# Reading a minibinder interface on Sirex odorant binding protein 11

The target is odorant binding protein 11 from the woodwasp Sirex.

Target sequence: MKSFFLICFLCISGTLAARPKAETKEECYKSSGLTADDVKAVKSSSLTPEQQKVLGAYFVCFLKDRGILSDNGHFDIEASKKDIEPEHLEIAQPVLEVCGKDEGSNALETTMKLLMCTKEKSGNVLFETLDLF

The binder is a helical miniprotein of 76 residues.

Starting sequence: QTLEDVKEAAEKYFKEPTEESFNEVKQVIAEYVSENSKSGELKRFAGELLGQPKENIAYNIALIRYLIKLIEKEQQ

The two are predicted to dock like this:
Amino acid sequence: MKSFFLICFLCISGTLAARPKAETKEECYKSSGLTADDVKAVKSSSLTPEQQKVLGAYFVCFLKDRGILSDNGHFDIEASKKDIEPEHLEIAQPVLEVCGKDEGSNALETTMKLLMCTKEKSGNVLFETLDLF
Amino acid sequence: QTLEDVKEAAEKYFKEPTEESFNEVKQVIAEYVSENSKSGELKRFAGELLGQPKENIAYNIALIRYLIKLIEKEQQ
């Protein structure tokens, strides 16, 4: 009885791999060096090559930490949908279905393709609604 | 323009997503927002719709539905 309950309880508790987005954001800001000015530049149409590199590093960190992006550049569309609040899923889904399928040869390339595709398809709407910064 | 005008134009577009119905729903939403909205978010997202290519049909439908939800929430 005791061992059976412990095993079942730990299996349920052991699914706490997903942490609050605020913790992911804090870690990825630190590791990438992304600044508030860089975030502002994302929402404009003007990114320097260095800002693109920092943004890419931020999102590789973010998407990997949340279990959405693999080391080899596979983007898991279903994992991404699960990480989106239900009220925002309807607006995000048509973009994910198009932009999430165009993978690169590695994590950074897939991430940059995804970001540029998302900006092209939705402008700033998804960057403002999905709690990414 | 009223919320019912927005919904009618939107439904016409959802049923037949042509260039004409897209231009109509964009115009009705823009006029509604200009006349009625106090929300910066609603104004920005309506502006994003105006800049959308007509070919981005699935996303444009989703954005119009999201805008209608924002409008309904503002009227409560």
């Amino acid at each position: 009885m005791k061992s059976f309950f412990l095993i079942c309880f730990l299996c349920i508790s052991g699914t706490l791999a997903a942490r609050p987005k605020a913790e992911t954001k804090e870690e990825c800001y630190k590791s990438s060096g992304l600044t508030a000015d860089d975030v502002k530049a994302v929402k404009s149409s003007s990114l320097t090559p260095e800002q693109q590199k920092v943004l890419g590093a931020y999102f590789v960190c973010f998407l990997k930490d949340r279990g959405i992006l693999s080391d080899n550049g596979h983007f898991d569309i279903e994992a991404s949908k699960k990480d989106i609040e239900p009220e925002h899923l309807e607006i995000a889904q048509p973009v994910l279905e198009v932009c999430g399928k165009d993978e690169g040869s590695n994590a950074l390339e897939t991430t940059m393709k995804l970001l540029m595709c998302t900006k092209e398809k939705s402008g700033n709407v998804l960057f403002e609604t999905l709690d990414l910064f | 323009q009223t919320l019912e005008d927005v919904k009618e134009a939107a439904e016409k577009y959802f049923k037949e997503p042509t260039e004409e119905s897209f231009n109509e729903v964009k115009q009705v939403i823009a006029e509604y927002v200009s006349e009625n909205s106090k929300s910066g978010e609603l104004k920005r997202f309506a502006g994003e719709l105006l800049g959308q290519p007509k070919e981005n049909i699935a996303y444009n439908i989703a954005l119009i539905r999201y805008l209608i939800k924002l409008i309904e929430k503002e009227q409560q």

The site is a mostly helical patch of the target, spanning E87 to V95 and K121 to T129. Nonpolar I91, P94, V95 and V125 lie there alongside charged residues such as E90, K121 and E128. The binder presents helices 3 and 4 and the loop between them.

All structures and binding changes here are computed predictions, not measurements. Each step makes one replacement in the incumbent, the best design so far.

## Step 1: F45R

Binder F45, on helix 3, rests against target V125, E128 and T129. With arginine there, the modelled interaction gets much weaker, and no reliable pose emerges. A flexible, charged side chain probably cannot cover V125 as the ring does. The starting design remains the incumbent.

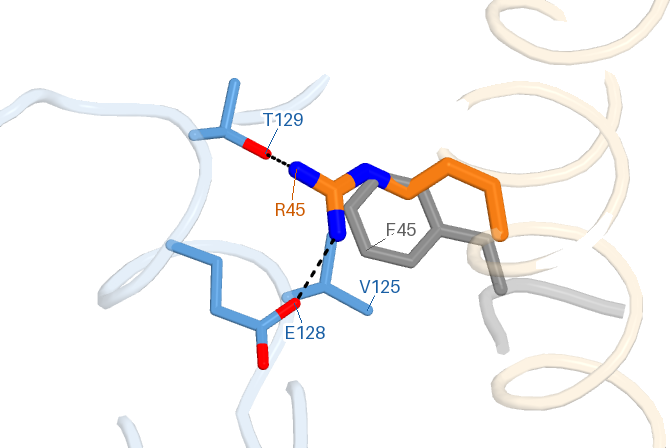
F45R beside target V125, E128 and T129, with the old side chain gray, the new one orange and target residues blue. Each close-up shows one of several predicted models, with close polar atoms joined by dashes; the description keeps to bonds found in a majority of the models.

## Step 2: E41Q

Binder E41, also on helix 3, makes no lasting contact with the target. The glutamine variant outperforms in silico and becomes the incumbent. Q41 only grazes target E128, and binder N56 and Y59 lose contacts with target K121. The gain may come from removing a negative charge near E128.

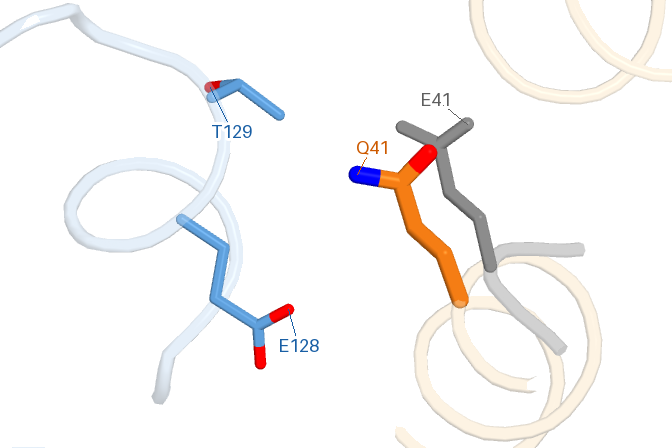
E41Q with target E128 and T129.

## Step 3: E48Q

On helix 3, binder E48 hydrogen bonds to the backbone of target N124 and leans on V125. Glutamine leaves the modelled interaction about as strong, so E48 stays. Q48 bonds to the S122 backbone instead and packs against S122 and V125, suggesting that the charge itself is dispensable.

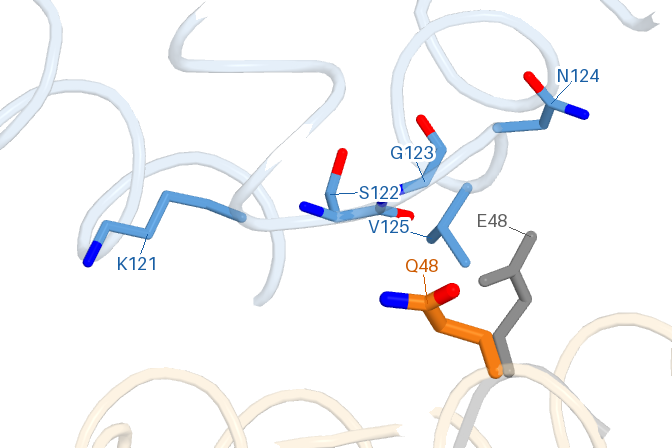
E48Q with target K121 through V125.

## Step 4: R44Y

Binder R44 reaches from helix 3 to form a salt bridge with target E128. The tyrosine replacement underperforms badly in silico and is dropped. Y44 merely brushes N124 and E128, and binder Q52 loses its bond to the target K121 backbone. Losing the charge pair is the likely cost.

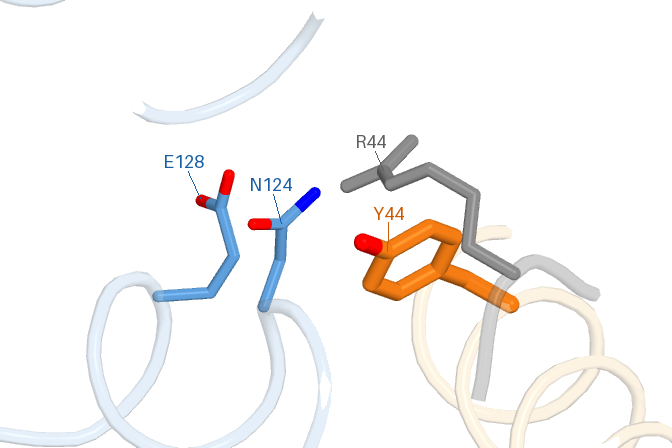
R44Y with target N124 and E128.

## Step 5: A62L

Binder A62, on helix 4, sits against target E90, I91 and P94. Leucine makes the modelled interaction far weaker, and alanine is retained. The variant has no dependable pose, plausibly because a space that fits a methyl group cannot take a branched chain.

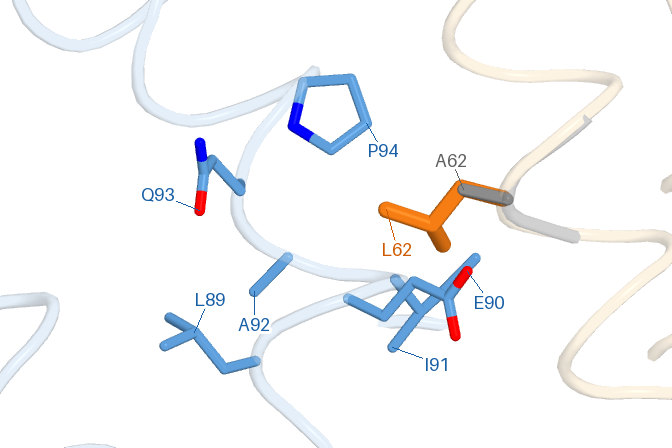
A62L laid onto the earlier design's pose, with target L89 through P94.

## Step 6: Y59H

The ring of binder Y59, on helix 4, lies on target I91, P94, V95 and S122. Histidine underperforms by a wide margin in silico and is discarded. Its pose is uncertain, but a smaller, more polar ring presumably suits this largely nonpolar surface poorly.

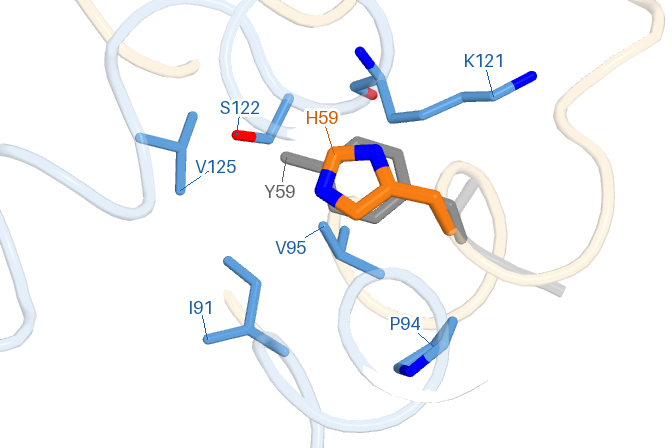
Y59H with target I91, P94, V95, K121, S122 and V125.

## Step 7: E48K

This replacement reverses the charge of binder E48, which contacts target V125 and the N124 backbone. The modelled interaction gets much weaker, leaving the incumbent in place.

K48 still touches V125 and forms a salt bridge with target E128, but the pose shifts. Binder R44 loses its own bridge to E128, and F45 moves off V125 and E128 onto I91. The new charge pair seems to come at the expense of a better arrangement.

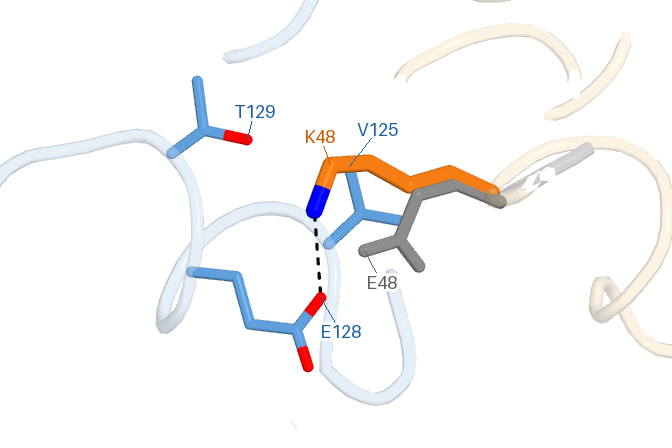
E48K with target V125, E128 and T129, the old binder laid onto the new pose.

## Step 8: A58D

Binder A58, on helix 4, makes only glancing contact with target P94. With aspartate the modelled interaction gets stronger, and this variant takes over as incumbent, carrying Q41 with it. D58 touches P94 just as lightly, so the contacts do not explain the gain.

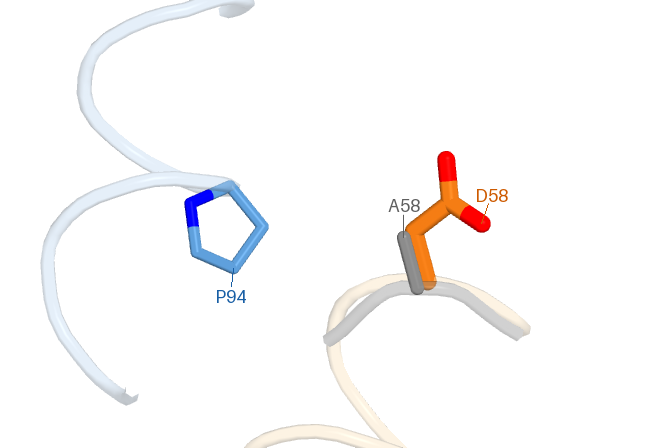
A58D with target P94.

## Step 9: N56Q

In the current incumbent, binder loop residue N56 hydrogen bonds to target K121 and packs against it. Glutamine performs about equally in silico and is not adopted. It keeps both contacts, although binder A62 comes away from target P94. Either amide appears able to serve here.

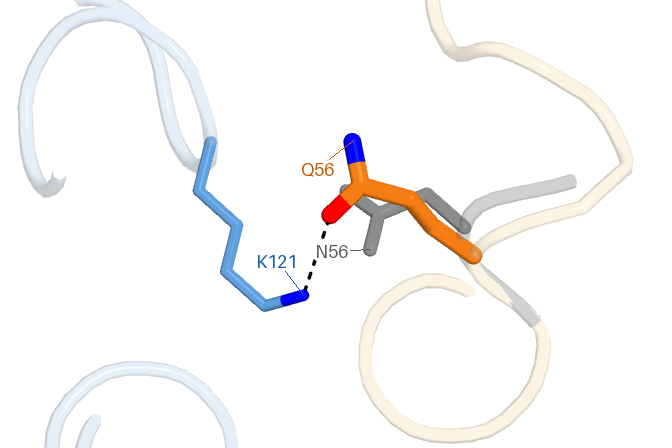
N56Q with target K121.

## Step 10: E48L

Binder E48 now lies against target G123 and V125 while bonding to the N124 backbone. Leucine underperforms sharply in silico and is set aside.

L48 packs on V125 and E128, and the pose shifts. Binder F45 trades V125 and E128 for I91 and T129, while Q52 lets go of the target K121 backbone. Leucine cannot hydrogen bond through its side chain, which may leave helix 3 less firmly positioned.

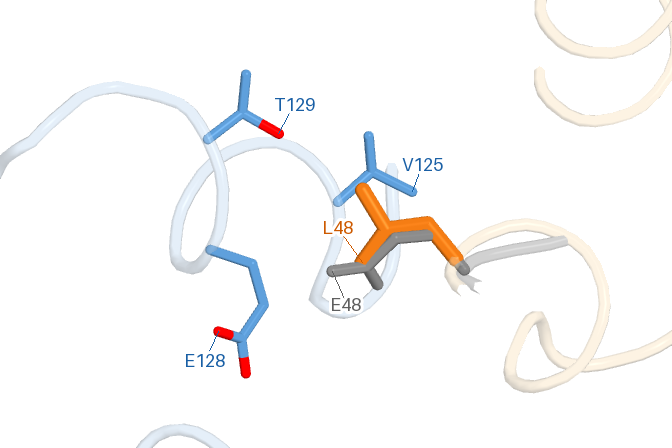
E48L with target V125, E128 and T129, the old binder laid onto the new pose.

## Step 11: V25A

Binder V25, on helix 2, has no persistent contact with the target. Trimming it to alanine leaves the modelled interaction essentially unchanged, and valine stays. A25 makes no steady contact either, consistent with a position outside the interface.

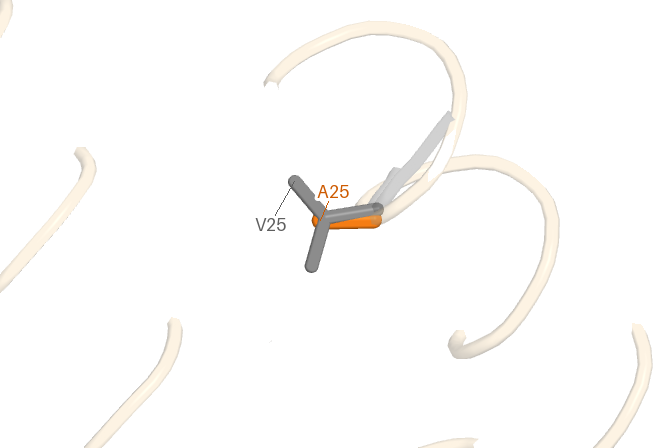
V25A, with no target residue close enough to be drawn.

## Step 12: Q41L

Binder Q41 sits at the edge of the interface, just reaching target E128. The leucine variant underperforms in silico, so glutamine is kept. L41 makes the same faint contact. Both residues are neutral, so a polar side chain may simply be a better neighbour for the carboxylate.

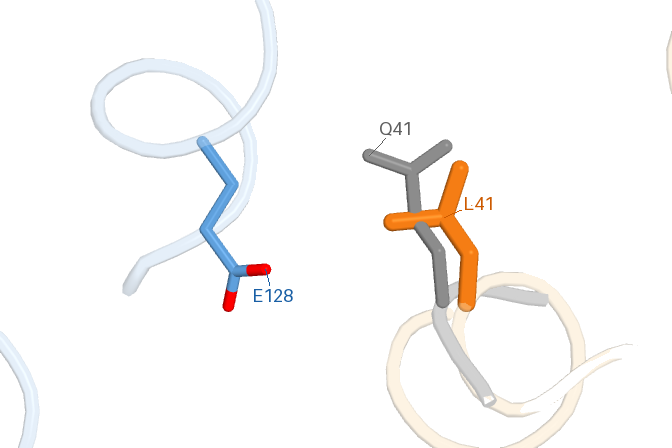
Q41L with target E128.

## Step 13: N56V

Valine replaces binder N56, the loop amide that bonds to and packs against target K121. The modelled interaction gets weaker, and the incumbent stands. V56 hardly reaches K121, and binder A62 loses target P94. Since glutamine also loses that P94 contact without penalty, the missing hydrogen bond and packing at K121 are likelier causes.

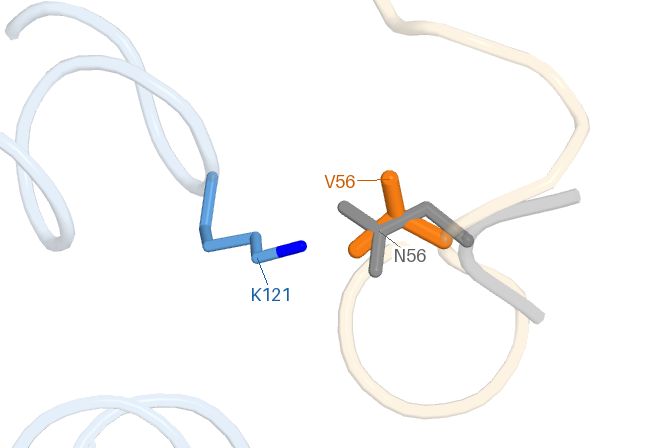
N56V with target K121.

## Step 14: E48P

Proline takes the place of binder E48, which touches target G123, N124 and V125. The result is a far weaker modelled interaction, and the replacement is not kept. P48 retains only V125, while binder F45 loses target E128, and A62 and L63 both lose I91. Proline offers no side-chain hydrogen bond and probably distorts helix 3 as well.

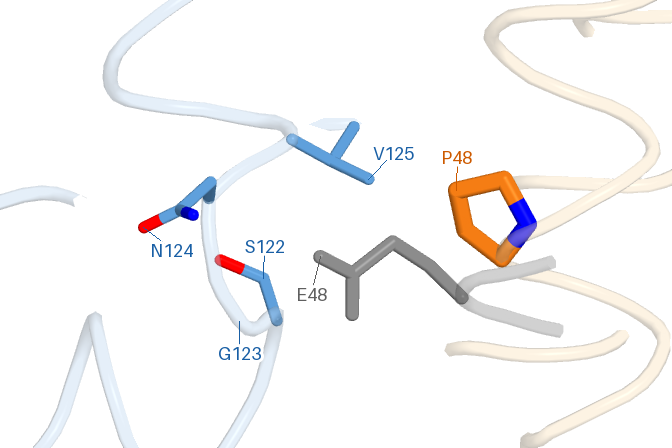
E48P with target S122 through V125.

## Step 15: Y59F

This replacement removes the hydroxyl from binder Y59, which packs against target I91, P94, V95, K121 and S122. Phenylalanine outperforms in silico and gives a new incumbent.

F59 leaves K121 and picks up V125. Together with the histidine result, this suggests that the patch prefers a wholly nonpolar ring. Binder E48 also exchanges its bond to the target N124 backbone for packing on S122, so that particular bond appears not to be essential.

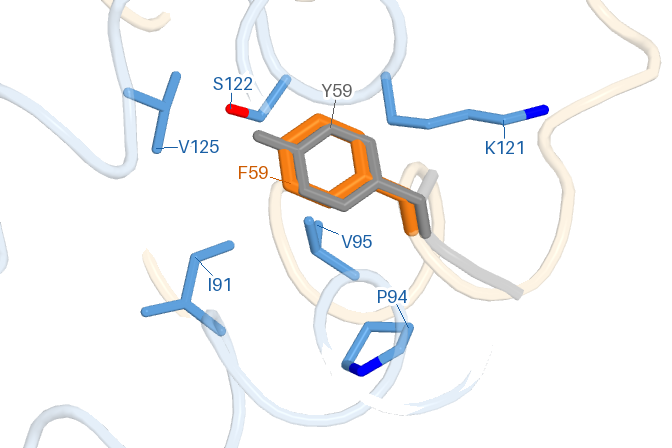
Y59F with target I91, P94, V95, K121, S122 and V125.

## Step 16: L63F

Binder L63, on helix 4, spans target I91 and V125. With phenylalanine the design underperforms in silico, and leucine remains. F63 touches the same pair, but binder E48 loses target S122 and Q52 loses its bond to the K121 backbone. The bulkier ring may push neighbouring contacts apart.

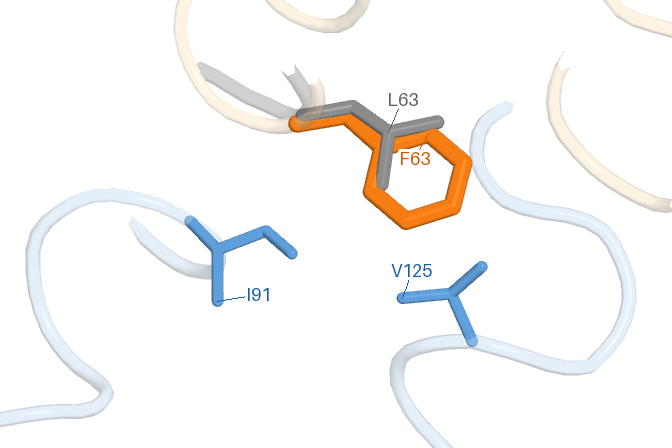
L63F with target I91 and V125.

## What this target wants

The best design is the incumbent from step 15, combining E41Q, A58D and Y59F. Its modelled interaction is far stronger than that of the starting design, and its interface is predicted with confidence.

Final sequence: QTLEDVKEAAEKYFKEPTEESFNEVKQVIAEYVSENSKSGQLKRFAGELLGQPKENIDFNIALIRYLIKLIEKEQQ

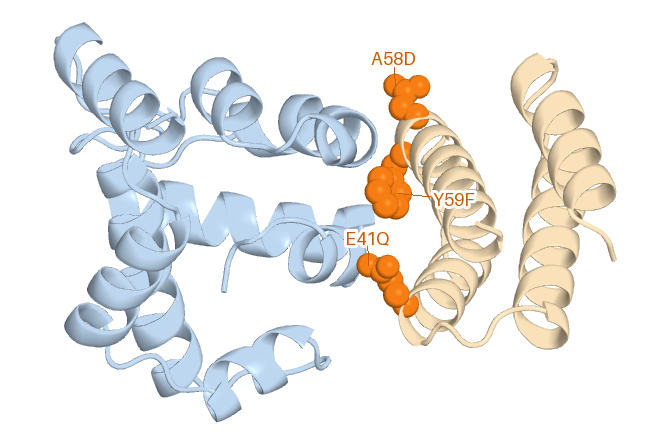
The final complex, with the target pale blue, the binder pale orange and the side chains changed by E41Q, A58D and Y59F as orange spheres.

The predictions favor a closely fitted nonpolar centre over target I91, P94, V95 and V125: phenylalanine at binder positions 45 and 59, a small alanine at 62 and leucine at 63.

Around that centre, they favor binder R44 paired with target E128, glutamate or glutamine at 48, and an amide at 56 for target K121. Glutamine at 41 and aspartate at 58 help despite little direct contact. Binder Q52, R65, Y66 and K69 add polar contacts to target K121, E90, H88 and E87 respectively, though none of these is varied here.

The changes to avoid, according to the predictions, are charged or more polar side chains at 45 and 59, extra bulk at 62 and 63, loss of the positive charge at 44, nonpolar residues at 41 and 56, and lysine, leucine or proline at 48.